# Editing a helical minibinder against a peptidase

The surface our binder covered was a helical stretch of a peptidase, together with its flanking loops. It offered aliphatic side chains and a tryptophan, bordered by lysines and arginines.

Here is the target: MSKVYLALYKGRKQIKSPKDIIYRVTDWAIRKATRGEYSHCEIAIRLPDGQFDCYTSSHRDGGVRCKRMELPSDKWDLIELPKPNLTYGRAMKLWRETKGKKYDLSGVLAVKSVFRRLKFRQSPEKWFCSEWCAAVIGFGEPSKYSPADLAAVMKQDQF

And here is the 85-residue starting binder: GKMTLRQALMRAFRLILAVARQLIEGGTPEQFEALKRASLNFEAYADANLKENDDDDDDDDFNFEVSPEEIAEARRELFGDLEDQ

Computed backbone of the complex, before any changes:
Amino acid sequence: MSKVYLALYKGRKQIKSPKDIIYRVTDWAIRKATRGEYSHCEIAIRLPDGQFDCYTSSHRDGGVRCKRMELPSDKWDLIELPKPNLTYGRAMKLWRETKGKKYDLSGVLAVKSVFRRLKFRQSPEKWFCSEWCAAVIGFGEPSKYSPADLAAVMKQDQF
Amino acid sequence: GKMTLRQALMRAFRLILAVARQLIEGGTPEQFEALKRASLNFEAYADANLKENDDDDDDDDFNFEVSPEEIAEARRELFGDLEDQ
């Protein structure tokens, strides 16, 4: 069974057009609201050629999607996840249940505010990246985890 | 009242997004470069100065939307010498 990773994005979007300003400033806002160095994360399944099949809810890609990616180390930190068969199964199940659902920008920006988080959890049709990844990993309350929270918890479990 | 640094940065964040959306629909290369510089300066300033973020009330009374008048003022500030069109 292929190894499964939590991939954490630490890159800064190079600004080549006005649209890139939106992505760069939004990534900044996520890092500040979550008090971390990561603005995005993926469940990444390693392929034989060294690429990854990556699953998440993505702001830039409009929601829950699968994408084949290189994950260069200057922009991504990878954390190998335990129990790869179980984790893969959870990822495929959640993927089937949620593919095509929209990104939840307000949710990730409010993840540290319990009151606003509870008020804005009215639609099960939206997901933010670390919520999706936390559900795959098996946390009981996935919507409470930012990319930085997942990084902190999963780095402790690597050893 | 006095606007907090966090409130000022959130207002600037929203104005940058609003102006960027306008430039997607139509803008000059000079306007793009001015907005790019402003957004990078904003990021650098915010990173250097927004240090404490635990016990602050993140859900302050900031406006979720920016008004056309605010956007026009931001454009004048950003593009003042470039608005001779």

Every structure and binding outcome here was computed, not measured. Each trial edited the incumbent, the best design so far. When I say "position", I mean the binder; names such as W28 belong to the target.

## Trial 1: I to V at position 24, D to E at position 60

The isoleucine, in the binder's first helix, rested against target P18 and K19; the loop aspartate had no steady partner. Predicted binding improved over the start, and both edits were kept. Valine held the same contacts, glutamate stayed free, and phenylalanine at position 42 gained V25. Perhaps the helices settled differently, but neither edit can claim the credit.

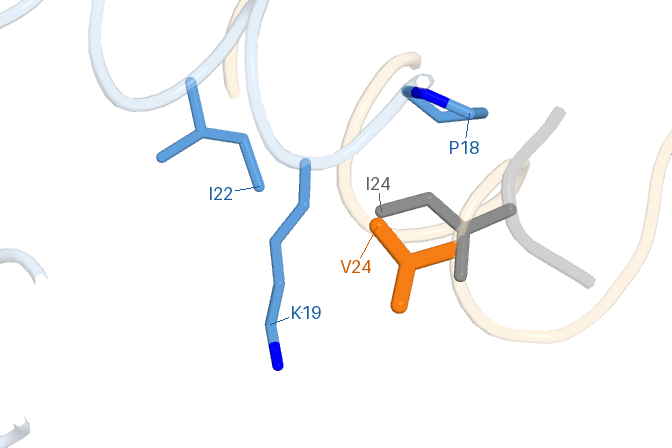
I to V at position 24, with the old side chain gray, the new one orange, and target P18, K19 and I22 blue. Throughout, dashed lines are the polar contacts of just the one model drawn; the discussion ignores those that don't recur across predictions.

## Trial 2: K to W at position 36, F to L at position 64

The lysine, in the second helix, lay against I15 and hydrogen-bonded to its backbone; the loop phenylalanine had no lasting contact. Predicted binding went down sharply, and the binder could not be placed reliably. Tryptophan probably could not reproduce lysine's slender reach to that backbone.

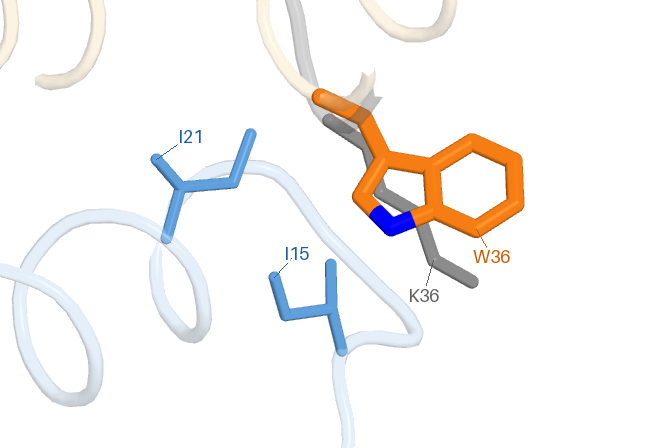
K to W at position 36, with target I15 and I21.

## Trial 3: A to M at position 20, F to E at position 32

The first-helix alanine touched I21 and I22, while the second-helix phenylalanine covered I15 through P18, plus I21. With these edits, binding would probably be severely compromised. No convincing pose emerged. Replacing a broadly packed ring with a charge was plausibly costly, though methionine may have contributed.

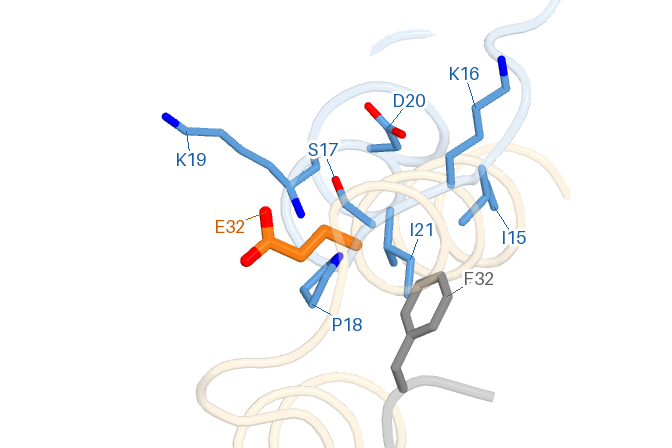
F to E at position 32, overlaid on the earlier pose, with target I15 through I21.

## Trial 4: M to F at position 10, F to L at position 64

Neither the first-helix methionine nor the loop phenylalanine had steady target contacts. The prediction flagged an affinity gain, and this variant became the incumbent.

The new ring lay against W28, A29, K32 and A33, while leucine stayed unengaged. Arginine at position 6 gained a hydrogen bond to the K32 backbone, and positions 13 and 21 picked up W28 and I22 respectively, although position 43 stopped packing against W28. A flat, rigid ring likely covered the shallow surface over the target's alanines better than flexible methionine.

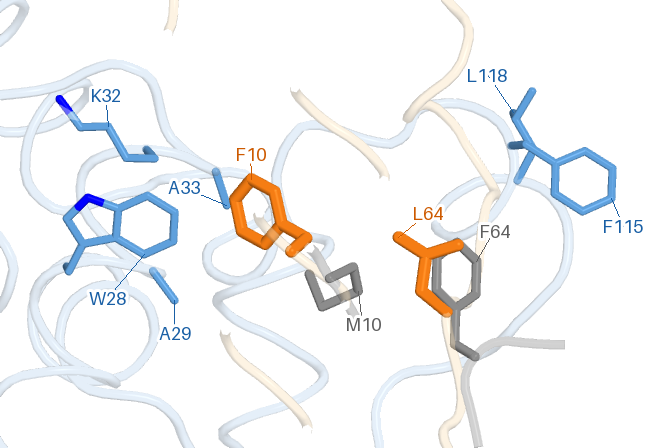
M to F at position 10 and F to L at position 64, with target W28, A29, K32 and A33.

## Trial 5: F to M at position 10, V to I at position 24

The phenylalanine covered that patch around A29, and the valine touched P18 and K19. Against the target, this double reversion was predicted to perform worse than the incumbent. Isoleucine kept valine's partners, but methionine let go of the patch, and the hydrogen bond from position 6 disappeared. The missing ring was the likelier cause.

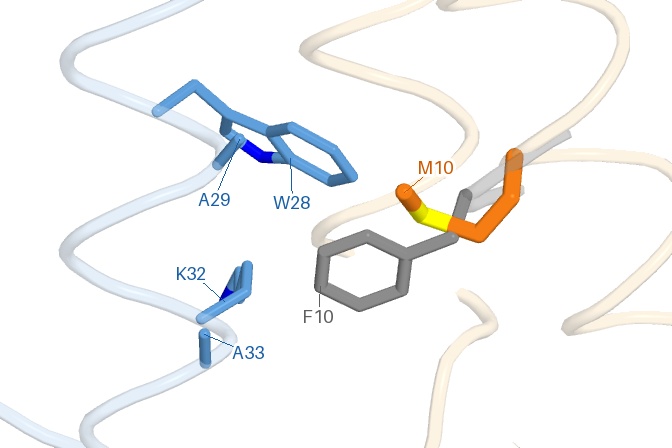
F to M at position 10, with target W28, A29, K32 and A33.

## Trial 6: S to P at position 39, F to Y at position 42

In the second helix, the serine grazed I15 and I21, and the phenylalanine leaned on V25 and W28. Modelled binding deteriorated greatly, leaving no dependable pose. Proline, lacking a backbone amide hydrogen, may have disrupted the helix; tyrosine may also have pushed a hydroxyl into nonpolar surroundings.

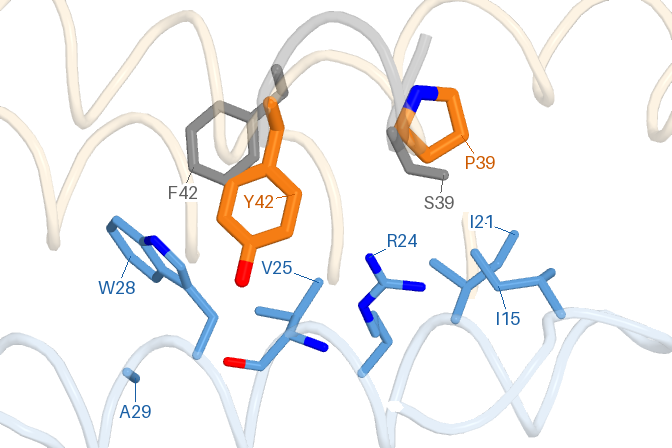
S to P at position 39 and F to Y at position 42, with target I15, I21, V25 and W28.

## Trial 7: F to M at position 10, E to D at position 60

The phenylalanine sat on the A29 patch, while the loop glutamate only brushed S113. Predicted binding went down. Methionine merely skimmed L109, and aspartate skimmed S113 and R116. Removing the ring had now hurt alongside two different edits, strengthening the case for it.

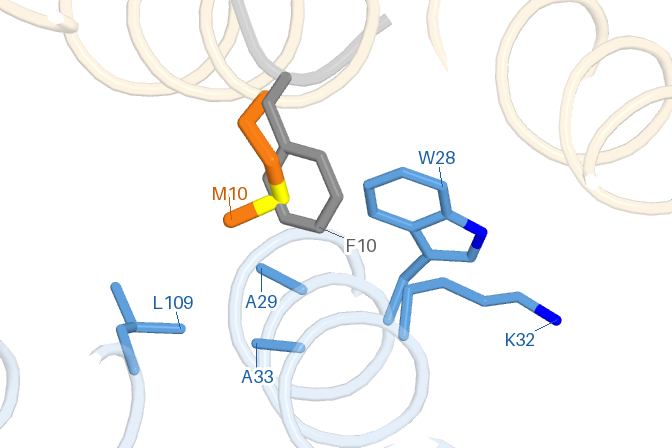
F to M at position 10, with target W28, A29, K32, A33 and L109.

## Trial 8: R to V at position 6, A to L at position 20

The first-helix arginine bonded to the K32 backbone, close to the like-charged R35; the alanine met I21 and I22. Were these edits made, binding would probably suffer badly. The model found no reliable placement. Valine's side chain cannot donate that hydrogen bond, and leucine may have fitted awkwardly, but their effects could not be separated.

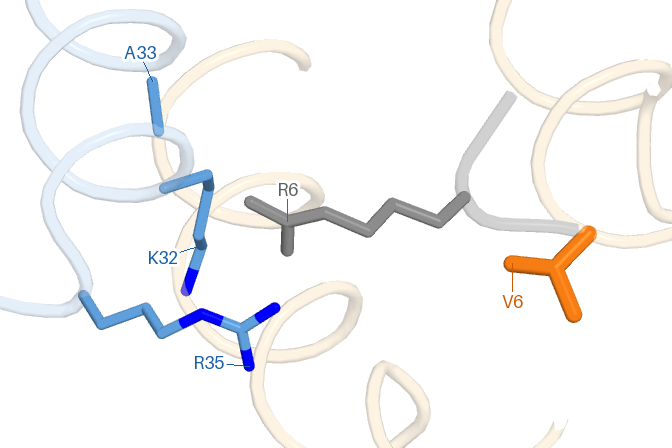
R to V at position 6, overlaid on the earlier pose, with target K32, A33 and R35.

## Trial 9: F to Y at position 10, F to V at position 13

Position 10 covered the A29 patch; one turn along, position 13 spanned V25, T26, W28, A29 and L109. The computed verdict was an affinity loss. Tyrosine hydrogen-bonded to the A33 backbone but gave up A29 and K32, while valine reached only V25 and W28. The new bond apparently could not repay the lost packing.

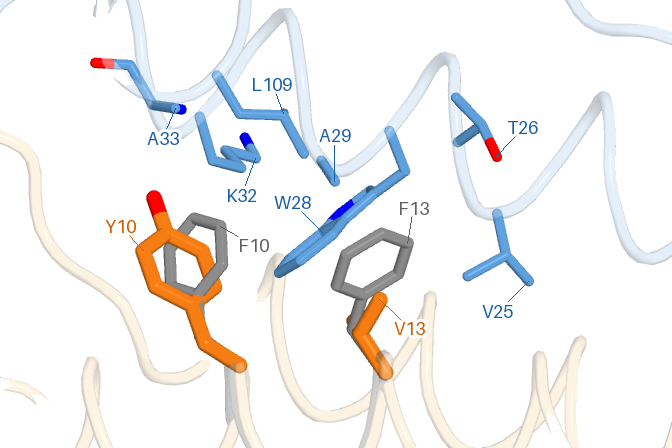
F to Y at position 10 and F to V at position 13, with target V25, W28, A29 and A33.

## Trial 10: L to R at position 35, E to L at position 60

The second-helix leucine pressed on I21, and the glutamate brushed S113. This variant performed far worse than the incumbent in the model, with no trustworthy pose. Putting a charge against hydrophobic I21 was the likelier problem.

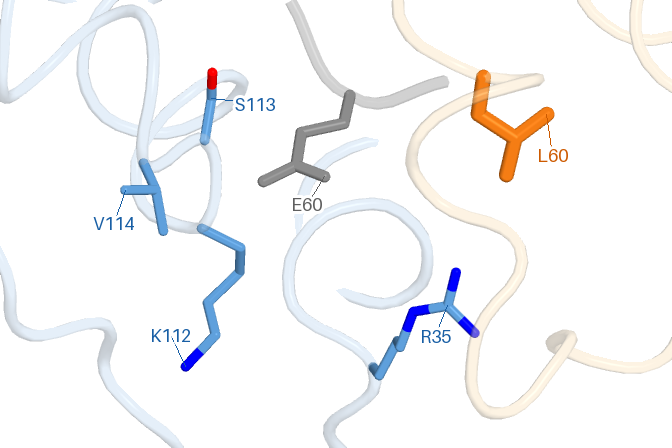
E to L at position 60, overlaid on the earlier pose, with target R35, K112, S113 and V114.

## Trial 11: R to E at position 6, D to S at position 47

The arginine held the K32 backbone near R35; the second-helix aspartate hydrogen-bonded to W28 and formed a salt bridge with K32. Predicted binding deteriorated. Serine kept the W28 bond, but both links to K32 vanished, the binder shifted, and position 10 lost most of its patch. Those links seemingly mattered more than relieving repulsion from R35.

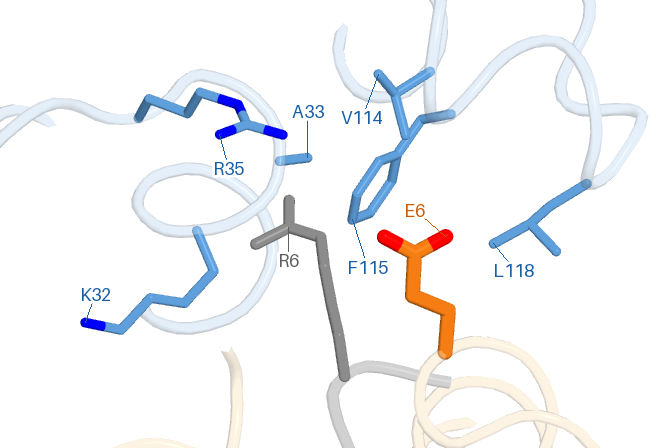
R to E at position 6, with target K32, R35, V114, F115 and L118.

## Trial 12: R to K at position 21, D to N at position 59

The first-helix arginine lay along I22, and the loop aspartate had no regular partner. Predicted binding stayed about level, and the incumbent remained. Lysine still touched I22, presumably because either long side chain supplied enough hydrocarbon, and asparagine stayed free.

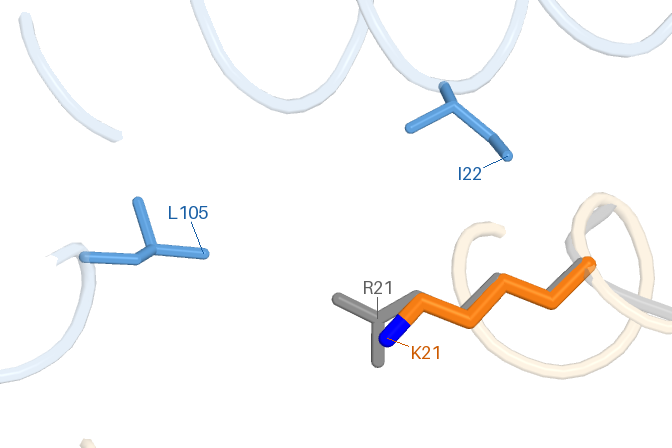
R to K at position 21, with target I22 and L105.

## Trial 13: L to T at position 40, D to L at position 47

The second-helix leucine touched I15, and the aspartate linked W28 and K32. With this pair, binding would probably be compromised. Neither replacement held a steady contact. Threonine was likely too short, and leucine could offer neither of aspartate's polar interactions.

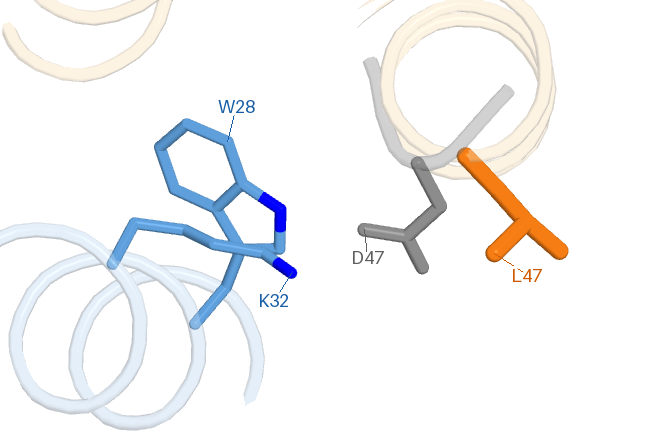
D to L at position 47, with target W28 and K32.

## Trial 14: A to Y at position 20, E to M at position 60

The alanine nestled against I21 and I22; the glutamate grazed S113. The prediction flagged weaker affinity. Tyrosine met P18, K19 and I22 but left I21, and methionine found no partner. Both first-helix phenylalanines lost W28, suggesting that accommodating tyrosine disturbed packing farther along.

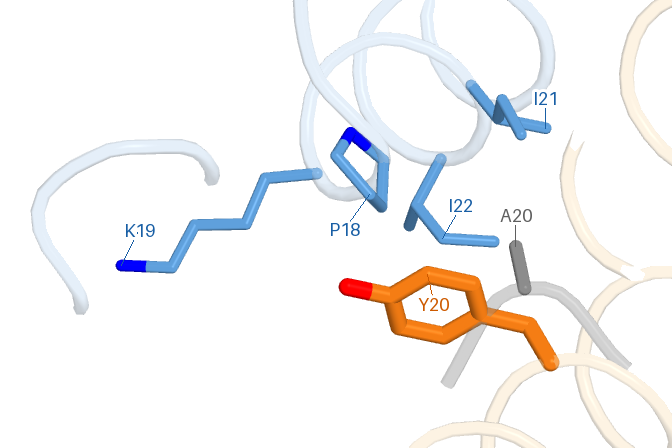
A to Y at position 20, with target P18, K19, I21 and I22.

## Trial 15: R to Q at position 6, A to D at position 20

Again, the arginine held the K32 backbone and the alanine faced I21 and I22. This variant was predicted to perform far worse than the incumbent. The binder shifted, glutamine only skimmed R117, aspartate made no steady contact, and position 10 lost W28, A29 and K32. The cost of burying a charge against isoleucines probably compounded the lost hydrogen bond.

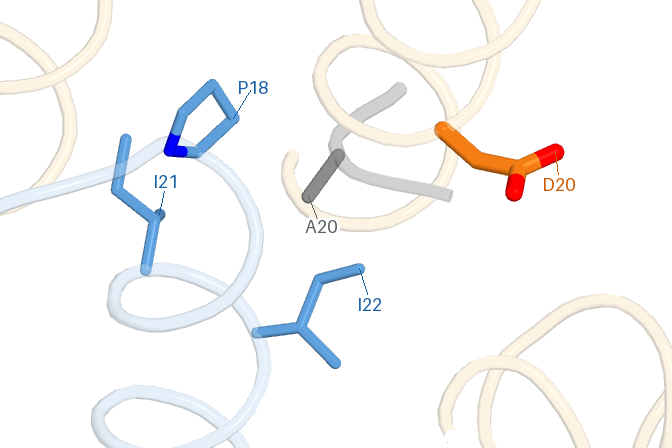
A to D at position 20, with target P18, I21 and I22.

## Trial 16: R to Q at position 14, F to L at position 32

The first-helix arginine had no stable partner; the phenylalanine spanned I15 through P18 and I21. Computed binding deteriorated steeply. Glutamine stayed free, leucine retained only S17 and P18, and the binder moved, carrying position 10 onto F115 and L118. Hydrophobicity alone seemed insufficient without the ring's breadth.

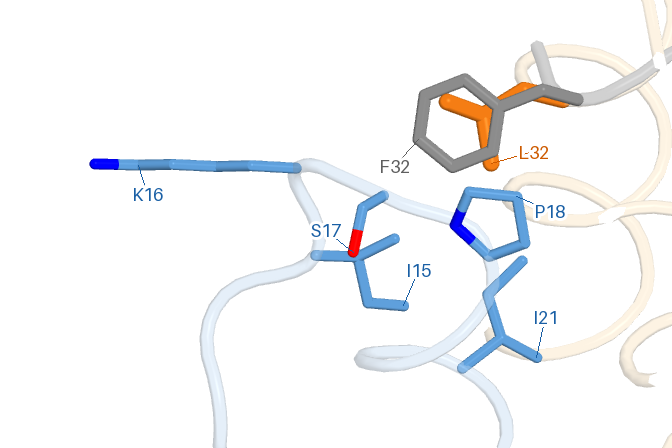
F to L at position 32, with target I15, K16, S17, P18 and I21.

## Trial 17: E to A at position 43, D to E at position 61

The second-helix glutamate formed a salt bridge with R24, and the loop aspartate brushed R116. Expected binding went down a long way. Alanine merely grazed W28, while the new loop glutamate touched F115 and paired with K119. A salt bridge from a presumably mobile loop seemed a poor substitute for one from the helix.

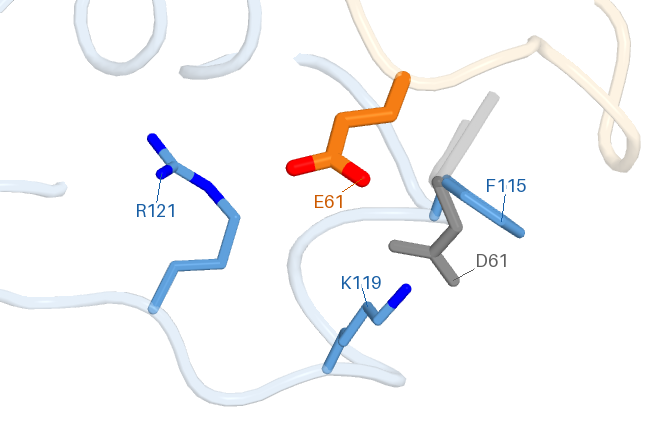
D to E at position 61, with the old binder overlaid on the new pose beside target F115, K119 and R121.

## Trial 18: R to D at position 14, L to M at position 40

The arginine lacked a steady contact, and the leucine rested on I15. If these edits were made, binding would probably weaken. Aspartate remained unengaged and methionine still touched I15, so the contacts did not explain the loss.

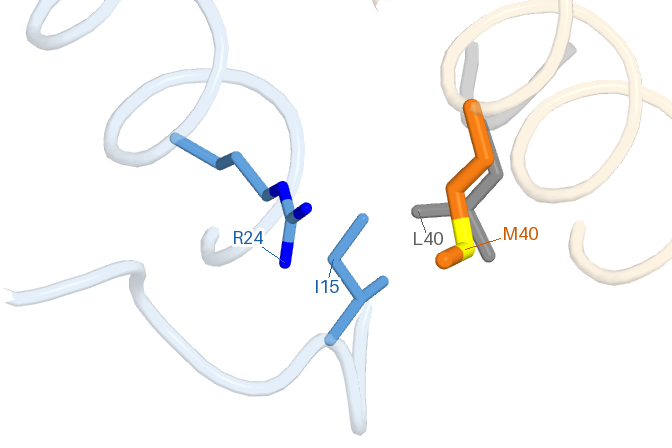
L to M at position 40, with target I15 and R24.

## The edits carried forward

The best design came from trial 4 and was predicted to bind far better than the start, with a confidently modelled interface. It carried M to F at position 10, I to V at position 24, D to E at position 60 and F to L at position 64.

Here is its sequence: GKMTLRQALFRAFRLILAVARQLVEGGTPEQFEALKRASLNFEAYADANLKENDDDDDDEDFNLEVSPEEIAEARRELFGDLEDQ

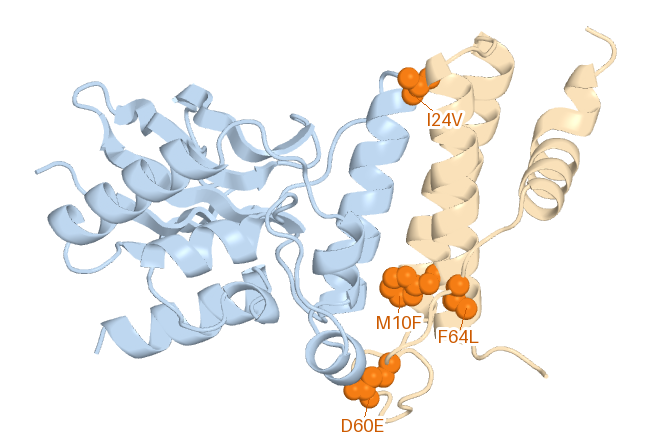
The final complex, with the target pale blue, the binder pale orange and the side chains that differ from the start as orange spheres.

So what did this target want? Edits came in pairs, so individual roles remain inferences. The predictions favored phenylalanines along the target helix: positions 10, 13 and 42 around W28, and position 32 beside I15 and P18. Between them, they favored nonpolar side chains, with alanine at position 20, valine at 24, and leucine at 35 and 40.

Around that core, they favored specific polar partners: arginine at position 6 and lysine at 36 for the target's backbone, glutamate at 43 for R24, and aspartate at 47 for W28 and K32. They argued against removing those partners, shrinking or hydroxylating the rings, enlarging position 20, putting proline in the second helix, or pressing a charge against I21.